# A nanobody against an acyl carrier protein

The target, an acyl carrier protein from Rhabditomorpha: MVEDKLRRLTTFFTSKSFDEIDMGFSLENDINVDRGYFLEMMAGALTYHFGIETEASALEGFSTLQDIADYIASHQ

The starting nanobody: DVQLVESGGGSVQAGGSLRLSCAASGRTEGIIAAAWFRQAPGKEREFVVAISLSSGSTSYADSVKGRFTISVDNAKDTVYLQMNSLKPEDTAVYYCAALVYEPERDTLETYWGLGTQVTVSS

Predicted starting complex, target first:
Amino acid sequence: MVEDKLRRLTTFFTSKSFDEIDMGFSLENDINVDRGYFLEMMAGALTYHFGIETEASALEGFSTLQDIADYIASHQ
Amino acid sequence: DVQLVESGGGSVQAGGSLRLSCAASGRTEGIIAAAWFRQAPGKEREFVVAISLSSGSTSYADSVKGRFTISVDNAKDTVYLQMNSLKPEDTAVYYCAALVYEPERDTLETYWGLGTQVTVSS
Repeated sequence: MVEDKLRRLTTFFTSKSFDEIDMGFSLENDINVDRGYFLEMMAGALTYHFGIETEASALEGFSTLQDIADYIASHQ
Repeated sequence: DVQLVESGGGSVQAGGSLRLSCAASGRTEGIIAAAWFRQAPGKEREFVVAISLSSGSTSYADSVKGRFTISVDNAKDTVYLQMNSLKPEDTAVYYCAALVYEPERDTLETYWGLGTQVTVSS
């Protein structure tokens, strides 16, 4: 559930399909937007969709979608 | 289901402006984000801009920053793309996309419009 949502959010900012994105997907490569903006959008999703008050700075150390999923799991 | 209909495409000379509209209909209450993509002949579809409808946060591709602006009508069913200082390389079919949360299944689904042609002449 969380994994599928994160993969779908990522398709919205890349040219990759849902099936091309796994939880090892790099947050630093293969995206068509600045990494800072991507993390800002992801932090917004965590805050408003997952209910976890998150700033983009909290995600700066993360390398993959799995890192974000682990963050969500630790805050639920 | 959500249906998306783009309009406002056309031909314009370099340096000109166009405003694209994306009207959403159907089960629009689940839309959490909207985006514009474009596809030039012989190229893959590329990201242009997205907006979160819950937070208002936006993200622009570097190639359009400062020239393009995404906005949303207060009615929440229409998304706009203001395109200024257009260049021949902006020539493409522009697609609207919506990311929709479906609470019955706890899923996110992406819906696409059929696209509108933008042609920029030098």

The target site includes helical K5, R8 and L9, loop residues F12 and F13, and a helical surface running from Y37 through M41 to Y48 and H49. Numbering is sequential along each chain, with no antibody scheme. Every structure and binding outcome here is computed, not measured. Each candidate mutates the current lead, the best binder design so far.

## CDR1 and CDR2 around target F12

Do A to L at position 50 and D to N at position 106 leave binding intact? No, they are predicted to impair it, and the start remains the lead. Binder A50 grazes target F12 and F13, while D106 forms a salt bridge with target K5. Leucine may crowd the rings, and asparagine lacks the charge, but the candidate has no reliable pose to check.

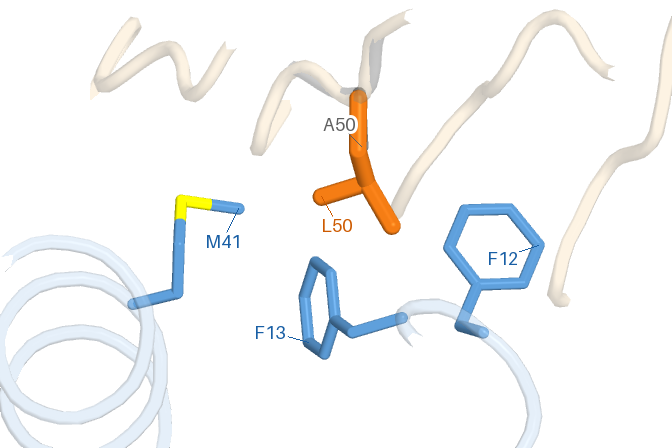
A to L at position 50, overlaid on the earlier pose near target F12, F13 and M41, with the old side chain gray, the new orange and the target blue. The close-ups each come from a single predicted structure, whose polar contacts are dashed; only those that persist from model to model count as bonds in the text.

Would A to I at position 33 and S to E at position 54 hurt the binder's grip? No, the predicted grip improves, and both carry forward. Binder I33 keeps target F12 and reaches M41, while E54 keeps target Y48 and adds H49. Longer side chains plausibly cover more surface, though neither earns the credit alone.

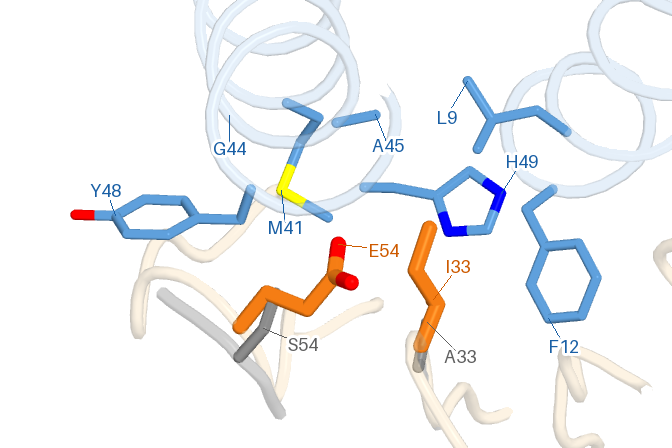
A to I at position 33 and S to E at position 54, with target F12, M41, Y48 and H49.

## CDR3 along target K5, R8 and L9

Does L to I at position 99 make a stronger binder than the current lead? Yes, it is predicted stronger and becomes the lead. Both residues pack against target R8, L9 and F12, so the contacts do not explain the gain. Isoleucine branches nearer the backbone, which may improve the fit.

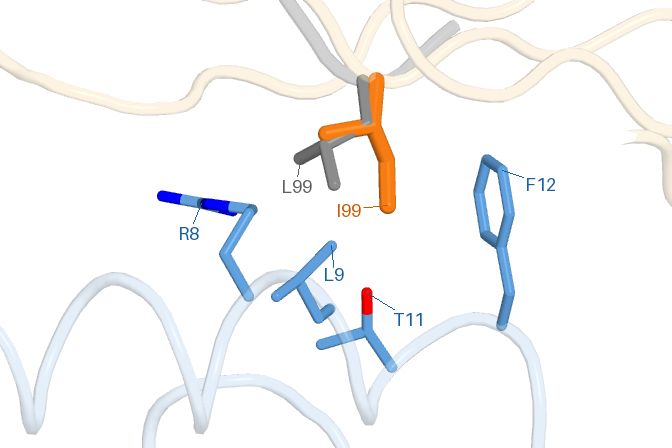
L to I at position 99, with target R8, L9 and F12.

Are E to M at position 54 and I to L at position 99 an improvement? No, they are a large predicted regression, and are dropped. Binder M54 keeps target Y48 but loses H49, and L99 keeps the same partners. Elsewhere, binder F47 leaves target F13 and L108 leaves target L9, despite a new backbone hydrogen bond from binder A50 to target Y37. Undoing the previous gain probably contributes.

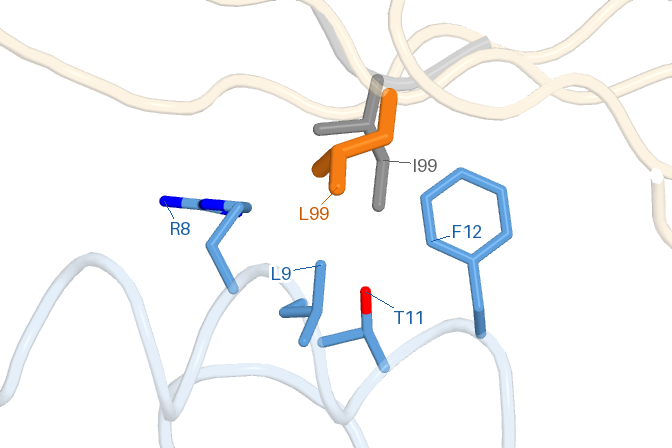
I to L at position 99, with target R8, L9 and F12.

Are L to W at position 108 and E to Q at position 109 a gain, a loss or a wash? A large predicted loss, so the lead stands. Binder W108 keeps target K5 and the backbone hydrogen bond to R8, but trades L9 for H49. Neutral Q109 gives up the salt bridge with target R8. Both the added bulk and the missing charge could be costly.

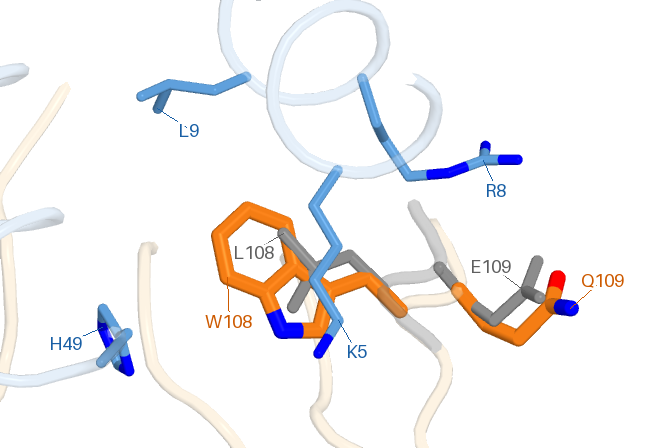
L to W at position 108 and E to Q at position 109, with target K5, R8, L9 and H49.

Does binding survive Y to F at position 101 and L to P at position 108? No, it is predicted to suffer badly, and neither is kept. In the lead, binder Y101 rests on target H49, and L108 lies along target K5, R8 and L9. Phenylalanine removes a hydroxyl, and proline may distort the backbone that hydrogen-bonds to target R8. Without a dependable pose, these remain guesses.

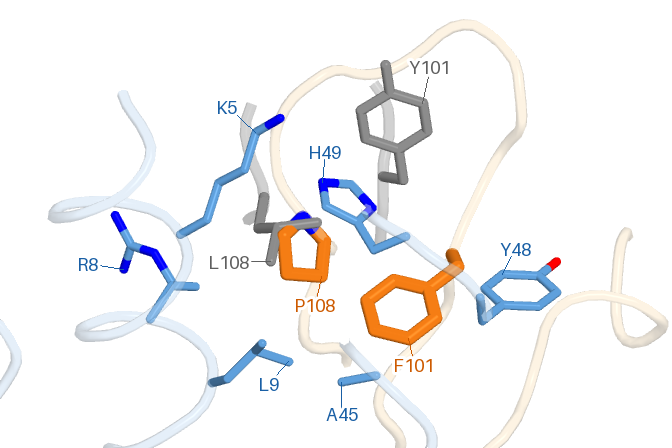
Y to F at position 101 and L to P at position 108, with target K5, R8, L9 and H49.

## CDR2 by target M41 and Y48, and the middle of CDR3

Would S to V at position 52 and S to G at position 55 weaken the grip? No, the modelled grip improves, giving a new lead. Binder S52 only brushes target M41, whereas V52 packs against M41 and G44. Binder G55 largely releases target Y48, and I32 replaces E54 as a partner of target H49. Nonpolar packing at 52 is a plausible cause, though it is not isolated.

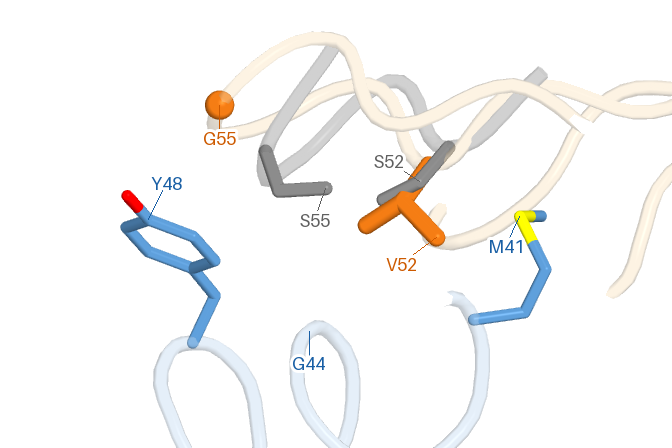
S to V at position 52 and S to G at position 55, with target M41, G44 and Y48.

Do S to Y at position 57 and Y to R at position 101 make a stronger binder? No, it is predicted to be far weaker and is set aside. Binder S57 skims target E40 and M41, while Y57 packs against G44 and Y48. Binder R101 still meets target H49, but D106 loses target M1. Arginine may be unwelcome near the target's positive K5 and R8, or tyrosine too bulky at 57.

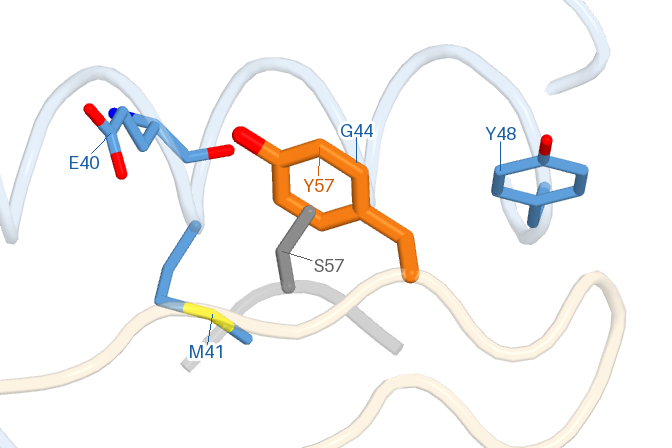
S to Y at position 57, with target E40, M41, G44 and Y48.

Is E to R at position 102 an improvement? No, it is a predicted regression, and glutamate stays. Neither residue touches the target steadily, yet binder E109 loses its salt bridge with target R8, I99 loses the same arginine, and binder K65 leaves target Y37. The charge reversal may act indirectly, by reshaping CDR3 or repelling the target's basic helix.

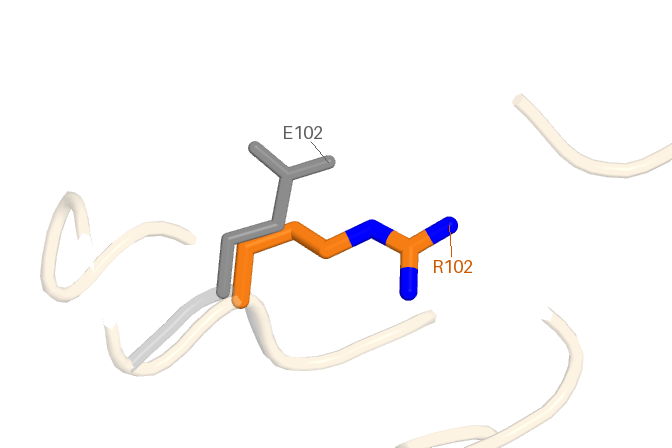
E to R at position 102, with no target residue close enough to draw.

Where do V to L at position 52 and L to W at position 53 land: gain, loss or wash? A large predicted gain, and both join the lead. Binder L52 keeps target M41 and G44 and extends to Y48. Position 53 has no steady target contact before or after. Leucine's reach is the visible explanation, but tryptophan could help by supporting the loop.

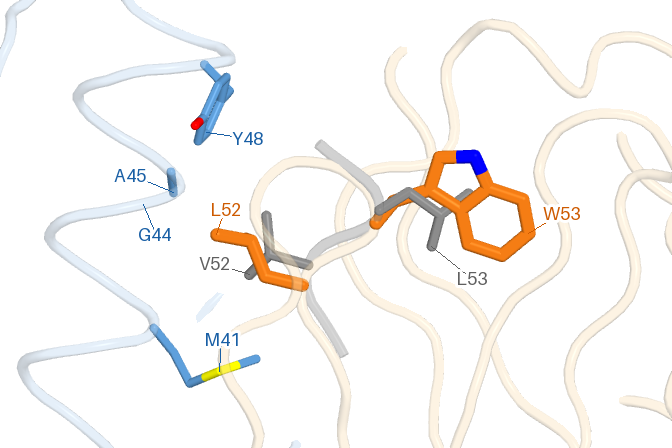
V to L at position 52 and L to W at position 53, with target M41, G44, A45 and Y48.

## Across the central patch and its rim

Do I to V at position 32 and I to D at position 99 leave binding intact? No, they severely impair predicted binding and are discarded. Binder V32 retains target H49, while D99 keeps target R8 and F12 but loses L9. The salt bridge between binder E109 and target R8 also disappears. Carboxylates are costly to shield from water, so aspartate probably suits this greasy spot poorly.

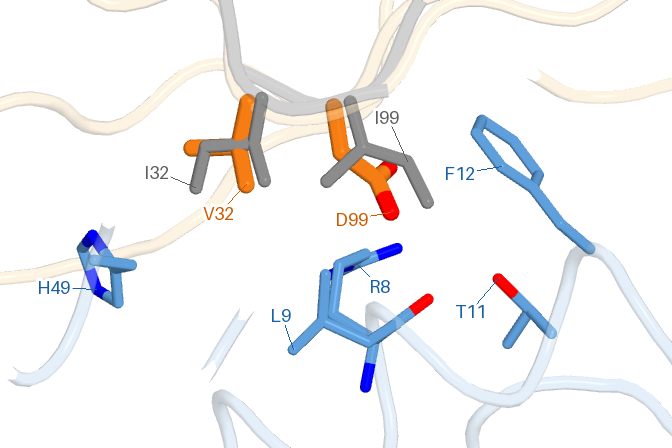
I to V at position 32 and I to D at position 99, with target R8, L9, F12 and H49.

Would L to W at position 52 and S to G at position 59 hurt the grip? Yes, the predicted grip is far weaker, so the lead holds. Binder W52 keeps target M41 and G44 but swaps Y48 for A45, and G59 nearly lets go of target Y37. Binder residues 32, 33 and 50 lose contacts too, suggesting that the large ring may shift the whole face.

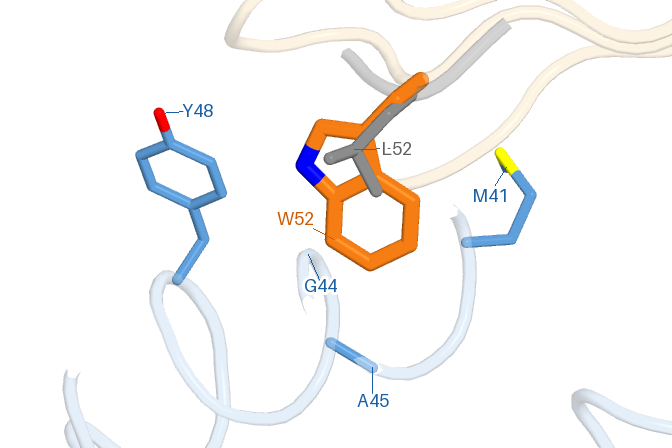
L to W at position 52, with target M41, G44, A45 and Y48.

Do L to E at position 52 and T to S at position 110 outbind the current lead? No, predicted binding is much weaker, and both are rejected. Binder E52 touches the same target M41, G44 and Y48, but brings charge to a largely nonpolar surface. Binder S110 exchanges packing on target F12 for a hydrogen bond to R8. Either change could weaken the hydrophobic contact.

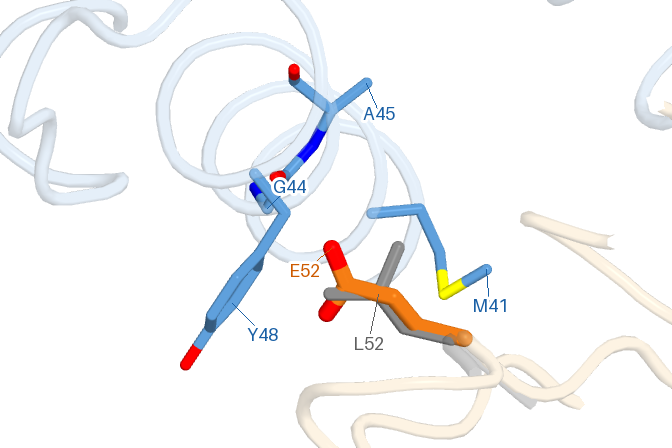
L to E at position 52, with target M41, G44, A45 and Y48.

Do E to S at position 54 and T to I at position 58 improve binding? No, it is predicted to be neither better nor worse, and the lead is unchanged. Binder S54 still meets target Y48, and position 58 stays at the fringe of target Y37 and M41. Unless the effects cancel, glutamate's charge seems dispensable here.

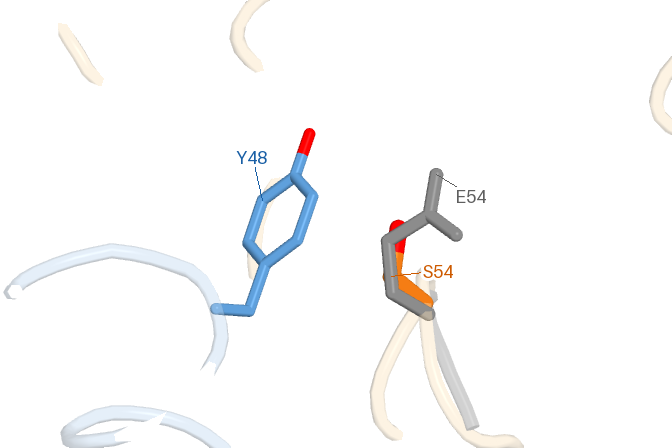
E to S at position 54, with target Y48.

What about A to F at position 97 and Y to V at position 101: gain, loss or wash? A large predicted loss, and neither carries forward. In the lead, binder A97 sits against target F12, perhaps leaving no room for a ring, and valine may fall short of target H49. No trustworthy pose emerges to test either idea.

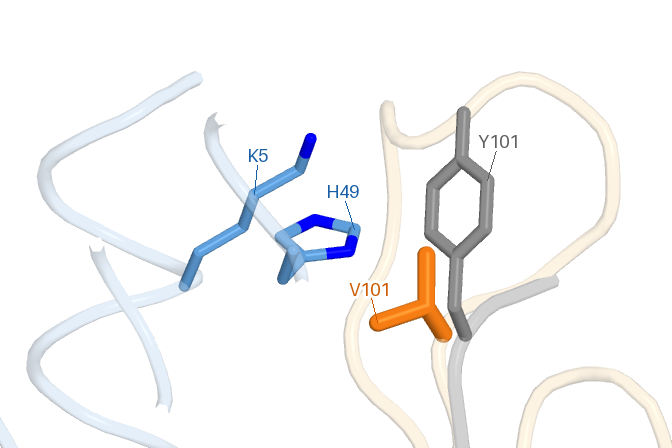
Y to V at position 101, overlaid on the earlier pose near target K5 and H49.

Does I to L at position 33 leave binding intact? Yes, predicted binding is essentially untouched, and the lead keeps isoleucine. Binder L33 holds target L9, F12 and F13 but loses M41. That contact therefore looks expendable, and either isomer seems to suit this hydrophobic cluster.

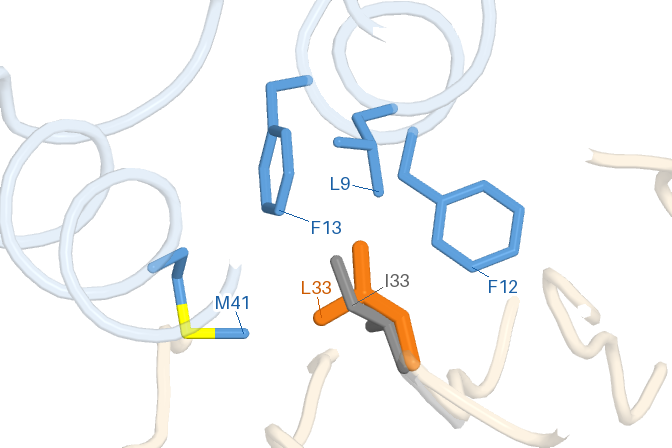
I to L at position 33, with target L9, F12, F13 and M41.

Would S to E at position 57 and T to I at position 110 hurt the grip? Yes, they weaken predicted binding sharply and are dropped. Binder E57 gains a hydrogen bond to target Y48, and I110 adds target R8 and T11 to F12. Meanwhile, binder I33 loses target L9, A50 loses target F13, and I99 loses target R8. The bulkier rim may be disturbing the central packing.

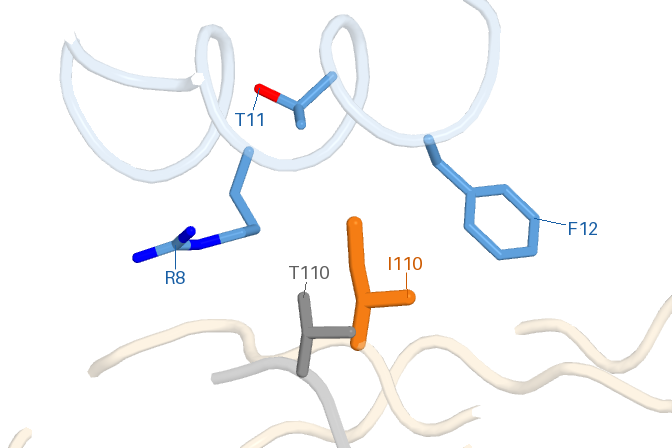
T to I at position 110, with target R8, T11 and F12.

## The whole interface

The best design overall, predicted to bind far better than the start and modelled with a confident interface, carries I33, L52, W53, E54, G55 and I99: DVQLVESGGGSVQAGGSLRLSCAASGRTEGIIIAAWFRQAPGKEREFVVAILWEGGSTSYADSVKGRFTISVDNAKDTVYLQMNSLKPEDTAVYYCAAIVYEPERDTLETYWGLGTQVTVSS

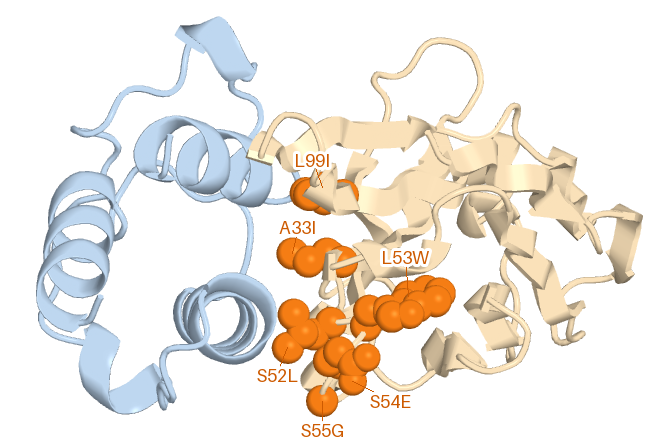
The final complex, with the target pale blue, the binder pale orange and side chains that differ from the start as orange spheres.

The predictions favor medium-sized aliphatic side chains at the center: binder I or L at 33 against target L9, F12 and F13, I at 99 against target R8, L9 and F12, and L at 52 across target M41, G44 and Y48. Small binder residues A35, A50, A97 and T110 complete the packing around target F12 and F13.

At the rim, they favor keeping binder D106 and E109 opposite target K5 and R8, L108 along that helix, Y101 on target H49, and S59 and K65 by target Y37. Binder positions 54 and 58 appear more tolerant.

They disfavor arginine at binder position 102 and, on evidence from paired mutations only, charge at 52 or 99, tryptophan at 52 or 108, and extra bulk at 50, 57 or 97. New rim contacts are not expected to pay if the central packing loosens.